Designing a minibinder against a hemerythrin domain protein

The target is a hemerythrin domain-containing protein from an Ignavibacteria bacterium, and the sequence used may be just one domain of it. Its binding site is a mostly helical surface where nonpolar side chains lie among polar and charged ones. A 64-residue minibinder meets it with its first and third helices.

Target sequence: MTGTLTNLMKEHERALVQMTFLIDAASRIYKQGFSNEDMNVIRGSVDYIAADFHNHCENEERKIYPGLKSYVSDFSLQSFKDEHRQITQSLELLKQLMPGVNENPAYGGLALELKTKAREFAHLFSNHIQKENDCFYLMAKDILPQKTLTQIFKNWKQK

Starting design: MSAEKQFIALALGGLFKKAAEKGIKPTKKELDLAETLITKLKQGADFSELKELYIKFRDALKKN

Here is the predicted structure of the unmutated complex.
């Protein structure tokens, strides 16, 4: 169990680092002007988070949620799934904004929109990760029998 | 009730169950913490505040 929780927390830590790179680069573009280096940082961070988050959500919904169903309401689990969709949609909006900023580097309105959407994503993402750390890693051990905890986190693998 | 608040309520119950299984009787101070947490949960208090009370109660039980 400890090794599986450590891996999950490492996934969250790496994703939050990428989120920080994303929002700092978007802020630099808005405040200091366009740079290819900052756009490359944004592109790399968005791509990393999108791929990592997809795999993370799949593992949670397939491996963690079934073990929680007997103890936690369907409404509560659906709330986490709805957040997964909201975050995915927020990432897609960021991807859609990037070509316009790249093609119109002098237009501050597009840079402001990119910064604003990056900050909105960061708020959603960090709040969601904090809820998962609190609910699944801090509190779940006081909700679930030890055997159930061990089974839920057994075979957690990062792809 | 939000998902994270449901988790606190369930975890609180689990802590009492664990204490009972170990023969640990909560102190008056610990019961007061639990009562405060339950009252604020019913009043719709902020998750951050509820989490602090949960951790305080859990840590007090561990020292018991």
């Amino acid at each position: 169990m400890t090794g599986t929780l450590t891996n999950l927390m490492k996934e969250h830590e790496r994703a939050l680092v990428q989120m920080t790179f994303l929002i700092d680069a978007a802020s630099r573009i808005y405040k200091q002007g366009f740079s290819n280096e900052d756009m490359n940082v944004i592109r790399g961070s968005v791509d990393y988070i999108a791929a990592d988050f997809h795999n993370h959500c799949e593992n949670e919904e397939r491996k963690i949620y079934p073990g929680l169903k007997s103890y936690v309401s369907d409404f509560s689990l659906q709330s986490f799934k709805d957040e997964h969709r909201q975050i995915t949609q927020s990432l897609e909006l960021l991807k859609q904004l990037m070509p316009g900023v790249n093609e119109n580097p002098a237009y501050g309105g597009l840079a402001l929109e990119l910064k604003t959407k990056a900050r909105e994503f960061a708020h959603l993402f960090s709040n969601h990760i904090q809820k998962e750390n609190d609910c699944f890693y801090l509190m779940a051990k006081d909700i679930l029998p030890q055997k159930t905890l061990t089974q839920i986190f057994k075979n957690w693998k990062q792809k | 009730m939000s998902a994270e608040k449901q988790f606190i309520a369930l975890a609180l119950g689990g802590l009492f169950k664990k204490a009972a299984e170990k023969g640990i009787k909560p102190t008056k101070k610990e019961l007061d913490l639990a009562e405060t947490l339950i009252t604020k949960l019913k009043q719709g208090a902020d998750f951050s505040e509820l989490k602090e009370l949960y951790i305080k109660f859990r840590d007090a039980l561990k020292k018991n």

All structures and outcomes here are computational predictions, untested by experiment. Each step alters the working design, the best so far, and is compared with it. Residues mentioned with numbers up to 64 are the binder's, and those with higher numbers are the target's.

Step 1. Tyr54→Ile replaces a third-helix residue that rests on the target's Met139 and hydrogen-bonds to Asp142. The substitution is predicted to be very harmful and is discarded. The variant has no reliable placement on the target. Isoleucine is shorter and has no hydroxyl, so it probably cannot both cover the methionine and engage the aspartate.

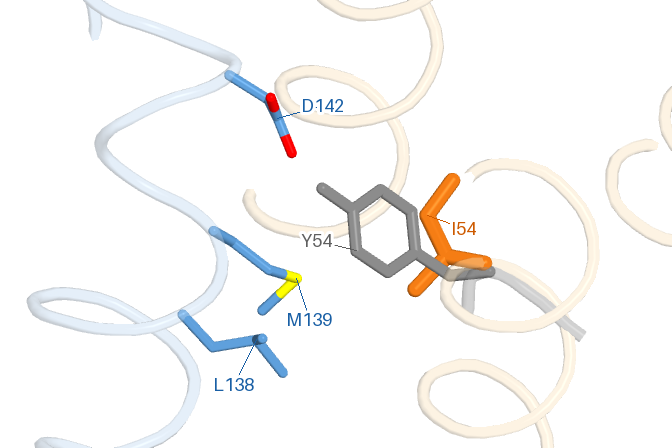
Tyr54→Ile overlaid on the earlier pose near Leu138, Met139 and Asp142, with the old side chain gray, the new one orange and target residues blue. Only one of the repeated predictions is pictured each time, with dashes for its possible hydrogen bonds; the text follows the consensus of the predictions, so the two can differ.

Step 2. Leu10→Phe, Ala11→Asp and Leu15→Lys alter the first helix, where Leu10 touches Val72 and Ile143, Ala11 touches Met139 and Ile143, and Leu15 lies against Asp142. The prediction is strongly unfavorable, and the working design stands. No clear binding mode remains. A carboxylate pressed against nonpolar residues at position 11 is a plausible cause, though it is not tested alone.

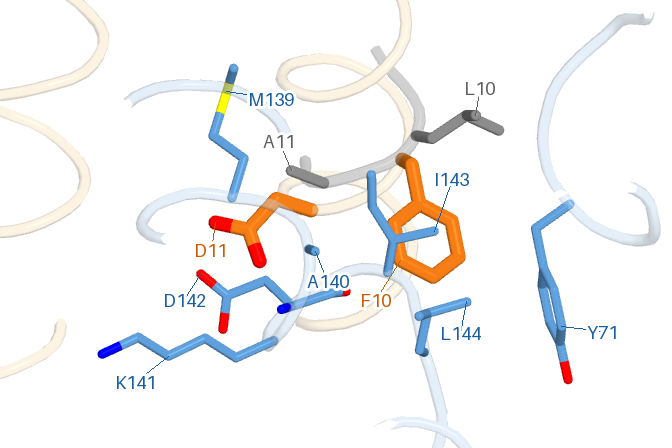
Leu10→Phe and Ala11→Asp overlaid on the earlier pose near Tyr71, Met139 and Ile143.

Step 3. Gln6→Arg, Phe7→Gln, Phe47→Ile and Tyr54→Phe come together. Gln6 hydrogen-bonds to Ser73 and Ser76, while Phe7 sits among Val72, Cys135, Phe136 and Ile143. Phe47 covers Asp134 and Met139, and Tyr54 spans Met139 and Asp142. Severe harm is predicted, so none is kept. The binder's position becomes uncertain, perhaps because polar glutamine fills a hydrophobic pocket poorly, although the lost tyrosine hydroxyl and the other changes could also matter.

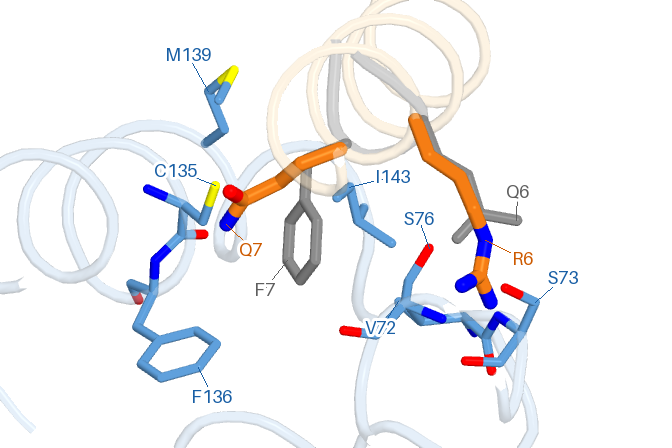
Phe7→Gln and Gln6→Arg overlaid on the earlier pose near Val72, Ser73, Ser76 and Phe136.

Step 4. Gln6→Asp, Ala11→Ile and Lys18→Trp change the partner of the two serines, the alanine beside Met139 and Ile143, and a lysine that bonds to the Lys141 backbone and forms a salt bridge with Asp142. This set is predicted to be very harmful and is dropped. It yields no dependable complex. Aspartate may fall short of the serines, isoleucine may crowd a tight spot, and tryptophan lacks the lysine's charge.

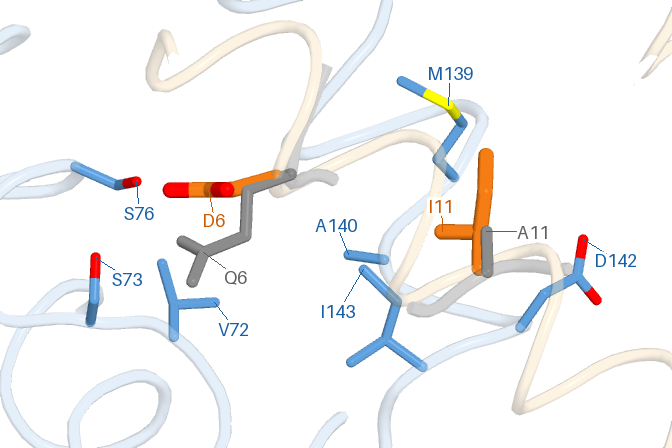
Ala11→Ile and Gln6→Asp overlaid on the earlier pose near Ser73, Ser76, Met139 and Ile143.

Step 5. The substitutions are Glu4→Gln, Phe7→Leu, Leu15→Tyr and Arg58→Ile. Glu4 forms a salt bridge with Lys131, Phe7 fills its pocket, Leu15 meets Asp142, and Arg58 only grazes Leu138 and Asp142. The variant fares far worse in the prediction and is set aside. Its contacts cannot be read with confidence. Leucine may underfill the space of the phenyl ring, but the blame cannot be pinned on one change.

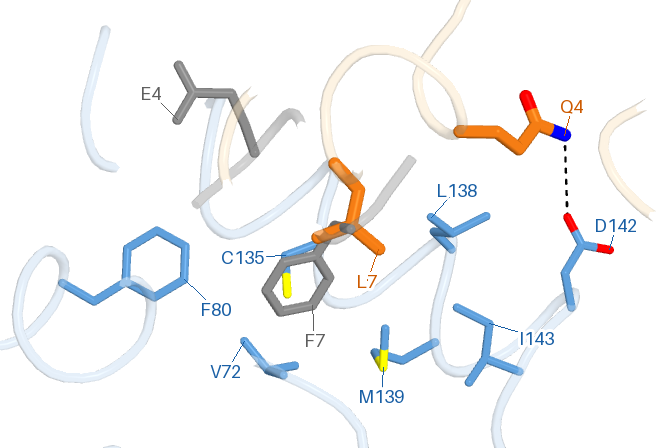
Phe7→Leu and Glu4→Gln with Val72, Phe80, Cys135, Met139 and Ile143.

Step 6. Glu4→Asp shortens the partner of Lys131, and Lys18→Leu replaces the lysine at Lys141 and Asp142. With them come Phe47→Trp, over Asp134 and Met139, and Lys51→Tyr, at a residue that touches Leu138 and pairs with Asp134. Together they are predicted to do great harm, and the working design is unchanged. The binder finds no settled position, possibly because both lysines that pair with target aspartates are gone.

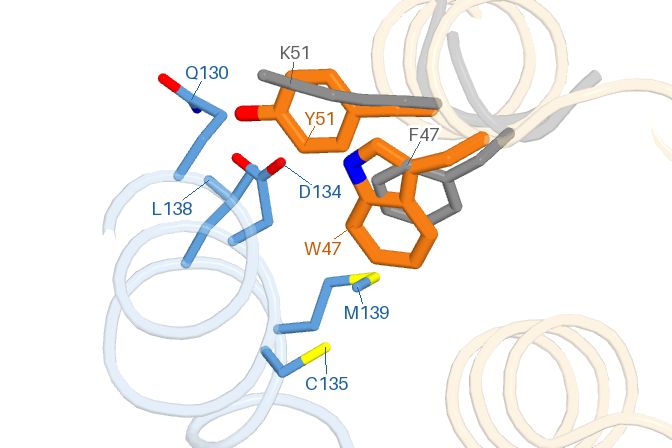
Lys51→Tyr and Phe47→Trp overlaid on the earlier pose near Asp134, Leu138 and Met139.

Step 7. Glu4→Asp, at Lys131, is now combined with Leu15→Met, at Asp142, and with Phe47→Lys and Tyr54→Ala, at the two aromatic residues that flank Met139. The predicted effect is very harmful, and all are rejected. No trustworthy pose emerges. Removing both rings probably strips away much of the third helix's nonpolar contact.

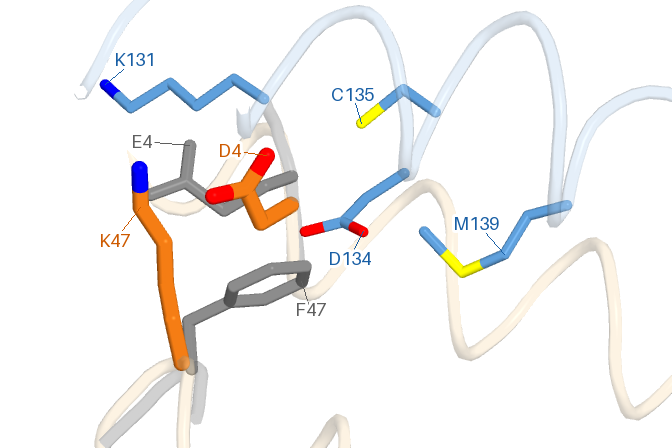
Glu4→Asp and Phe47→Lys overlaid on the earlier pose near Lys131, Asp134 and Met139.

Step 8. Glu4→Asp appears again at Lys131, with Lys18→Glu and Arg58→Gln, which replace the salt-bridge partner of Asp142 and an arginine at its fringe. Heavy harm is predicted, and the variant is not retained. How it would dock is unclear. Losing two positive charges and adding a negative one near Asp142 may turn attraction into repulsion.

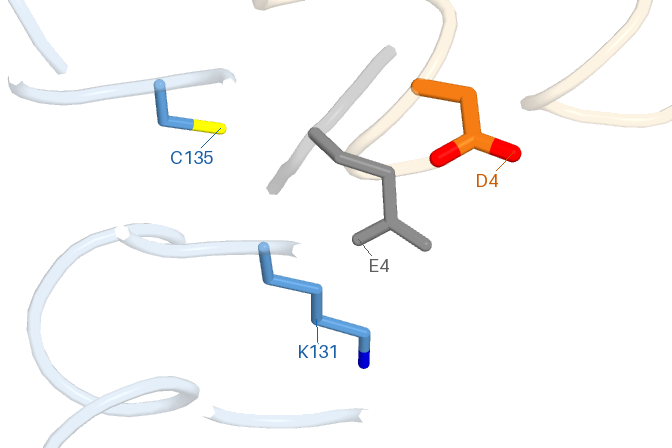
Glu4→Asp overlaid on the earlier pose near Lys131 and Cys135.

Step 9. Glu4→Arg reverses the charge of the residue that lies against Lys131 and forms a salt bridge with it. The substitution is predicted to be helpful and enters the working design. Arg4 still touches Lys131, but also reaches Cys135 and makes a salt bridge with Asp134. Elsewhere, Phe7 gains contact with Leu68, and Tyr54 with Leu138. The longer side chain appears to trade one ion pair for another while covering more surface, so an existing salt bridge need not be the best one available.

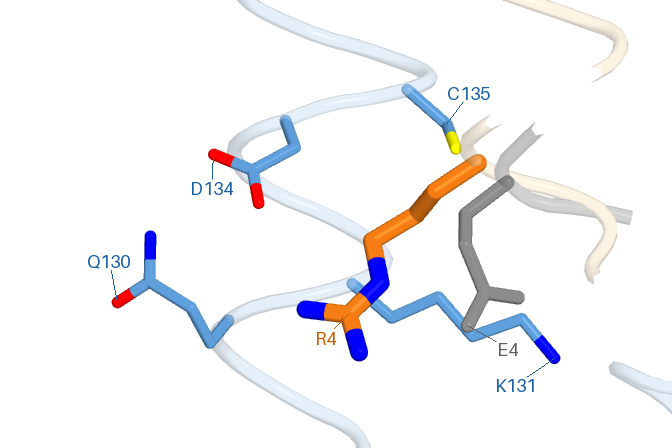
Glu4→Arg with Gln130, Lys131, Asp134 and Cys135.

Step 10. Phe7→Met, Leu10→Ile, Leu15→Ile and Tyr54→Trp act on the pocket residue, its neighbor at Val72 and Ile143, the leucine at Asp142, and the tyrosine across Leu138, Met139 and Asp142. Although chemically conservative, they are predicted to be very harmful and are discarded. The model can no longer place the binder reliably. This suggests that shape matters here as well as hydrophobicity.

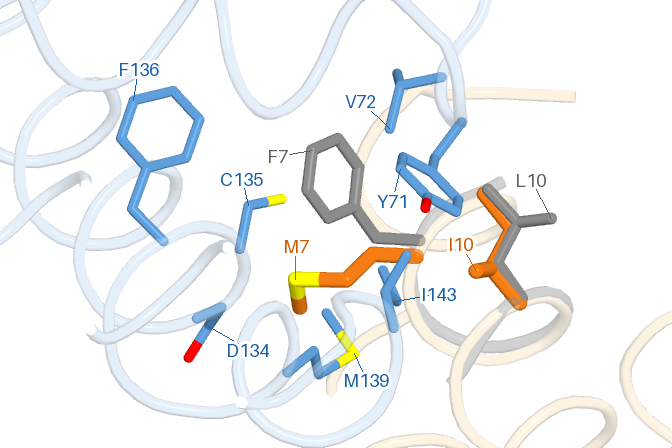
Phe7→Met and Leu10→Ile overlaid on the earlier pose near Val72, Phe136, Met139 and Ile143.

Step 11. Ala11→Met enlarges the residue facing Met139 and Ile143, Lys18→Arg alters the partner of Lys141 and Asp142, and Phe47→Leu takes the ring off Asp134 and Met139. The prediction is far poorer, so the working design stays. Again no pose is credible. Every larger residue tried at position 11 belongs to a failing variant, which hints at limited room, though other substitutions always accompany it.

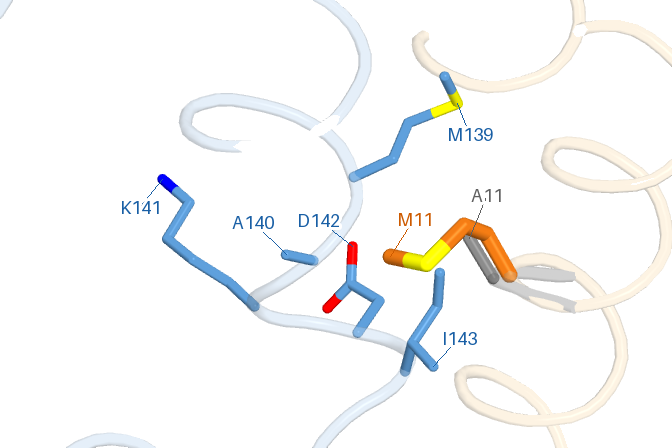
Ala11→Met overlaid on the earlier pose near Met139, Asp142 and Ile143.

Step 12. Arg4→Phe, Ile8→Met and Lys18→Arg replace the arginine across Lys131, Asp134 and Cys135, an isoleucine on Met139, and the lysine at Lys141 and Asp142. They are predicted to be harmful and are not kept. Phe4 touches only Lys131, and Met8 stays on Met139, which Phe47 no longer contacts. Arg18 bonds instead to the backbone of Ile143 and Leu144. The loss of the salt bridges from positions 4 and 18 may explain the decline.

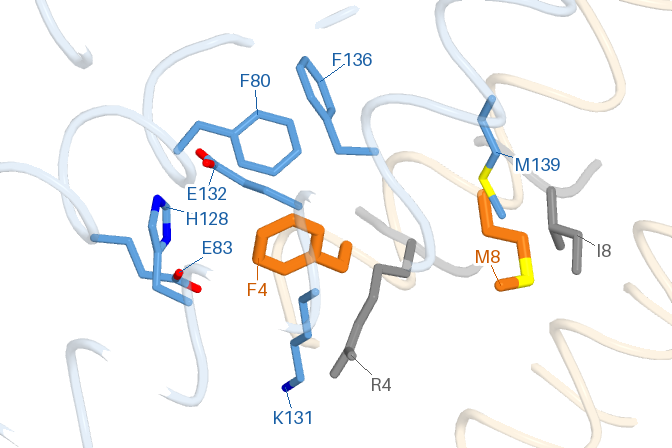
Arg4→Phe and Ile8→Met with Phe80, Lys131, Phe136 and Met139.

Step 13. Ala3→Val, Gln6→Glu and Leu10→Lys modify the first helix. Ala3 touches Ser76 and Phe80, Gln6 touches Val72 and bonds to Ser73 and Ser76, and Leu10 rests on Val72 and Ile143. The prediction marks the trio as helpful, and all are carried forward. Val3 extends to Lys131, Glu6 keeps the hydrogen bonds and fits closer against Ser73, and Lys10 retains only Ile143. Phe7 gains Phe80, while Lys18 gives up its salt bridge with Asp142 and adds a bond to the Leu144 backbone. Snugger packing at the start of the helix may account for the gain, but no single substitution can be credited.

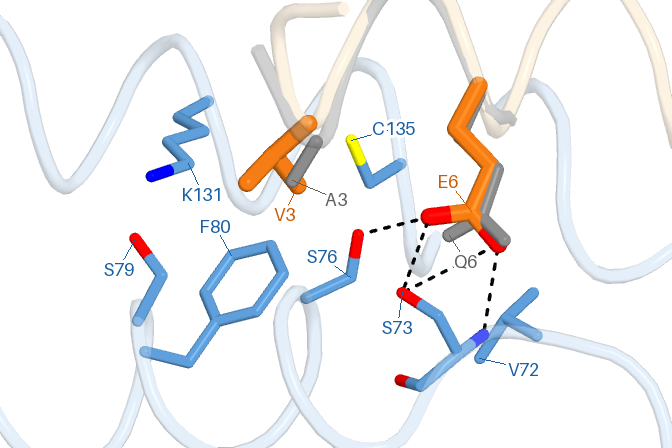
Ala3→Val and Gln6→Glu with Ser73, Ser76, Phe80 and Lys131.

Step 14. Lys51→Glu reverses the charge of a third-helix residue that pairs with Asp134 and touches Leu138. This single substitution is predicted to be very harmful and is rejected. The complex loses any well-defined arrangement. The likely reason is that a carboxylate now faces Asp134, giving repulsion where there was a salt bridge.

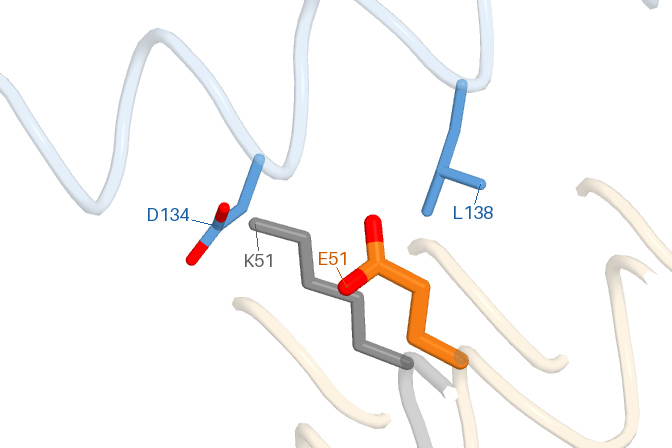
Lys51→Glu with Asp134 and Leu138.

Step 15. Lys5→Asp reverses the charge of a first-helix residue with no lasting target contact. It is predicted to be harmless, leaving the result about the same, and is not adopted. Asp5 also stays clear of the target, which probably explains why its charge matters so little.

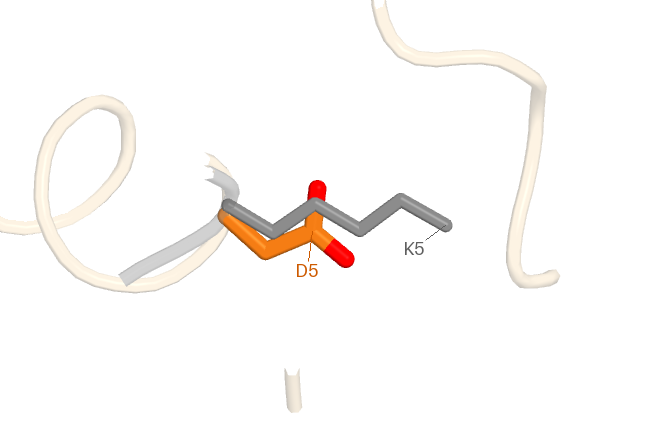
Lys5→Asp, with no target residue near enough to be drawn.

Step 16. Lys5→Asp returns with Ile55→Leu, Asp59→Lys and Lys63→Ser. Of the old residues, Ile55 just brushes Leu138, and the others have no persistent contact with the target. The combination is predicted to be helpful and becomes the working design. Leu55 settles against Leu138 as Lys51 loses that contact, and Arg58 now leans on Asp142 and forms a salt bridge with it. Asp5, Lys59 and Ser63 remain off the interface. The better leucine fit and the new ion pair are plausible causes, though indirect effects of the other substitutions cannot be excluded.

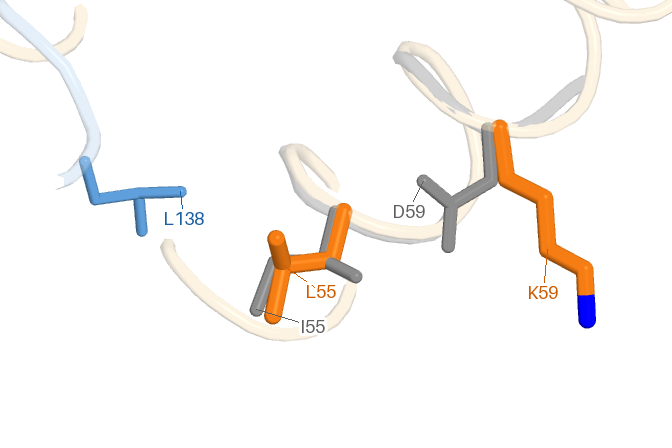
Ile55→Leu and Asp59→Lys with Leu138.

The best design overall combines the substitutions of steps 9, 13 and 16. It is predicted to be far better than the start, with a confidently modelled interface.

Final design: MSVRDEFIAKALGGLFKKAAEKGIKPTKKELDLAETLITKLKQGADFSELKELYLKFRKALKSN

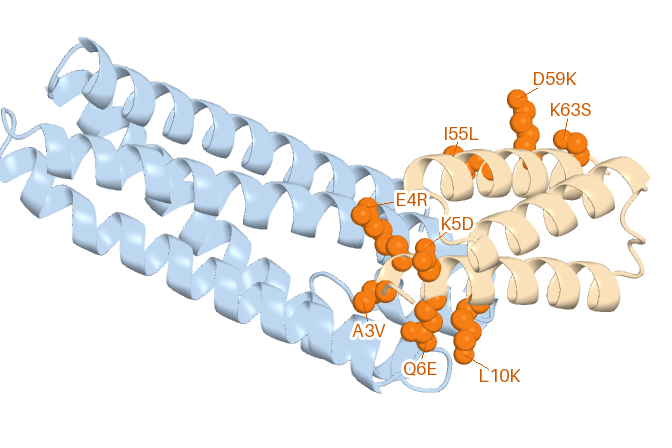
The final complex, with the target pale blue, the binder pale orange and the side chains that differ from the start as orange spheres.

For this target, the predictions favor a hydrophobic core bordered by matched polar groups. Phe7 fills the pocket formed by the target's Leu68, Val72, Phe80, Cys135, Phe136, Met139 and Ile143. Ile8, a small Ala11, and the rings of Phe47 and Tyr54 surround Met139, with the tyrosine also hydrogen-bonding to Asp142. Compact nonpolar residues suit the margins: Val3 at Phe80, Leu15 at Asp142 and Leu55 at Leu138.

Around this core, the predictions favor long, positive side chains facing the target's aspartates, with Arg4 and Lys51 at Asp134 and Arg58 at Asp142, despite its nearness to Lys141. Lys18 bonds to the target's backbone, glutamate or glutamine at position 6 engages Ser73 and Ser76, and position 10 accepts lysine. The clearest things to avoid, each tested alone, are an acid at position 51 and isoleucine in place of Tyr54. Replacing Phe7, Phe47 or Lys18, or enlarging Ala11, also looks unfavorable, although that evidence comes only from combined substitutions.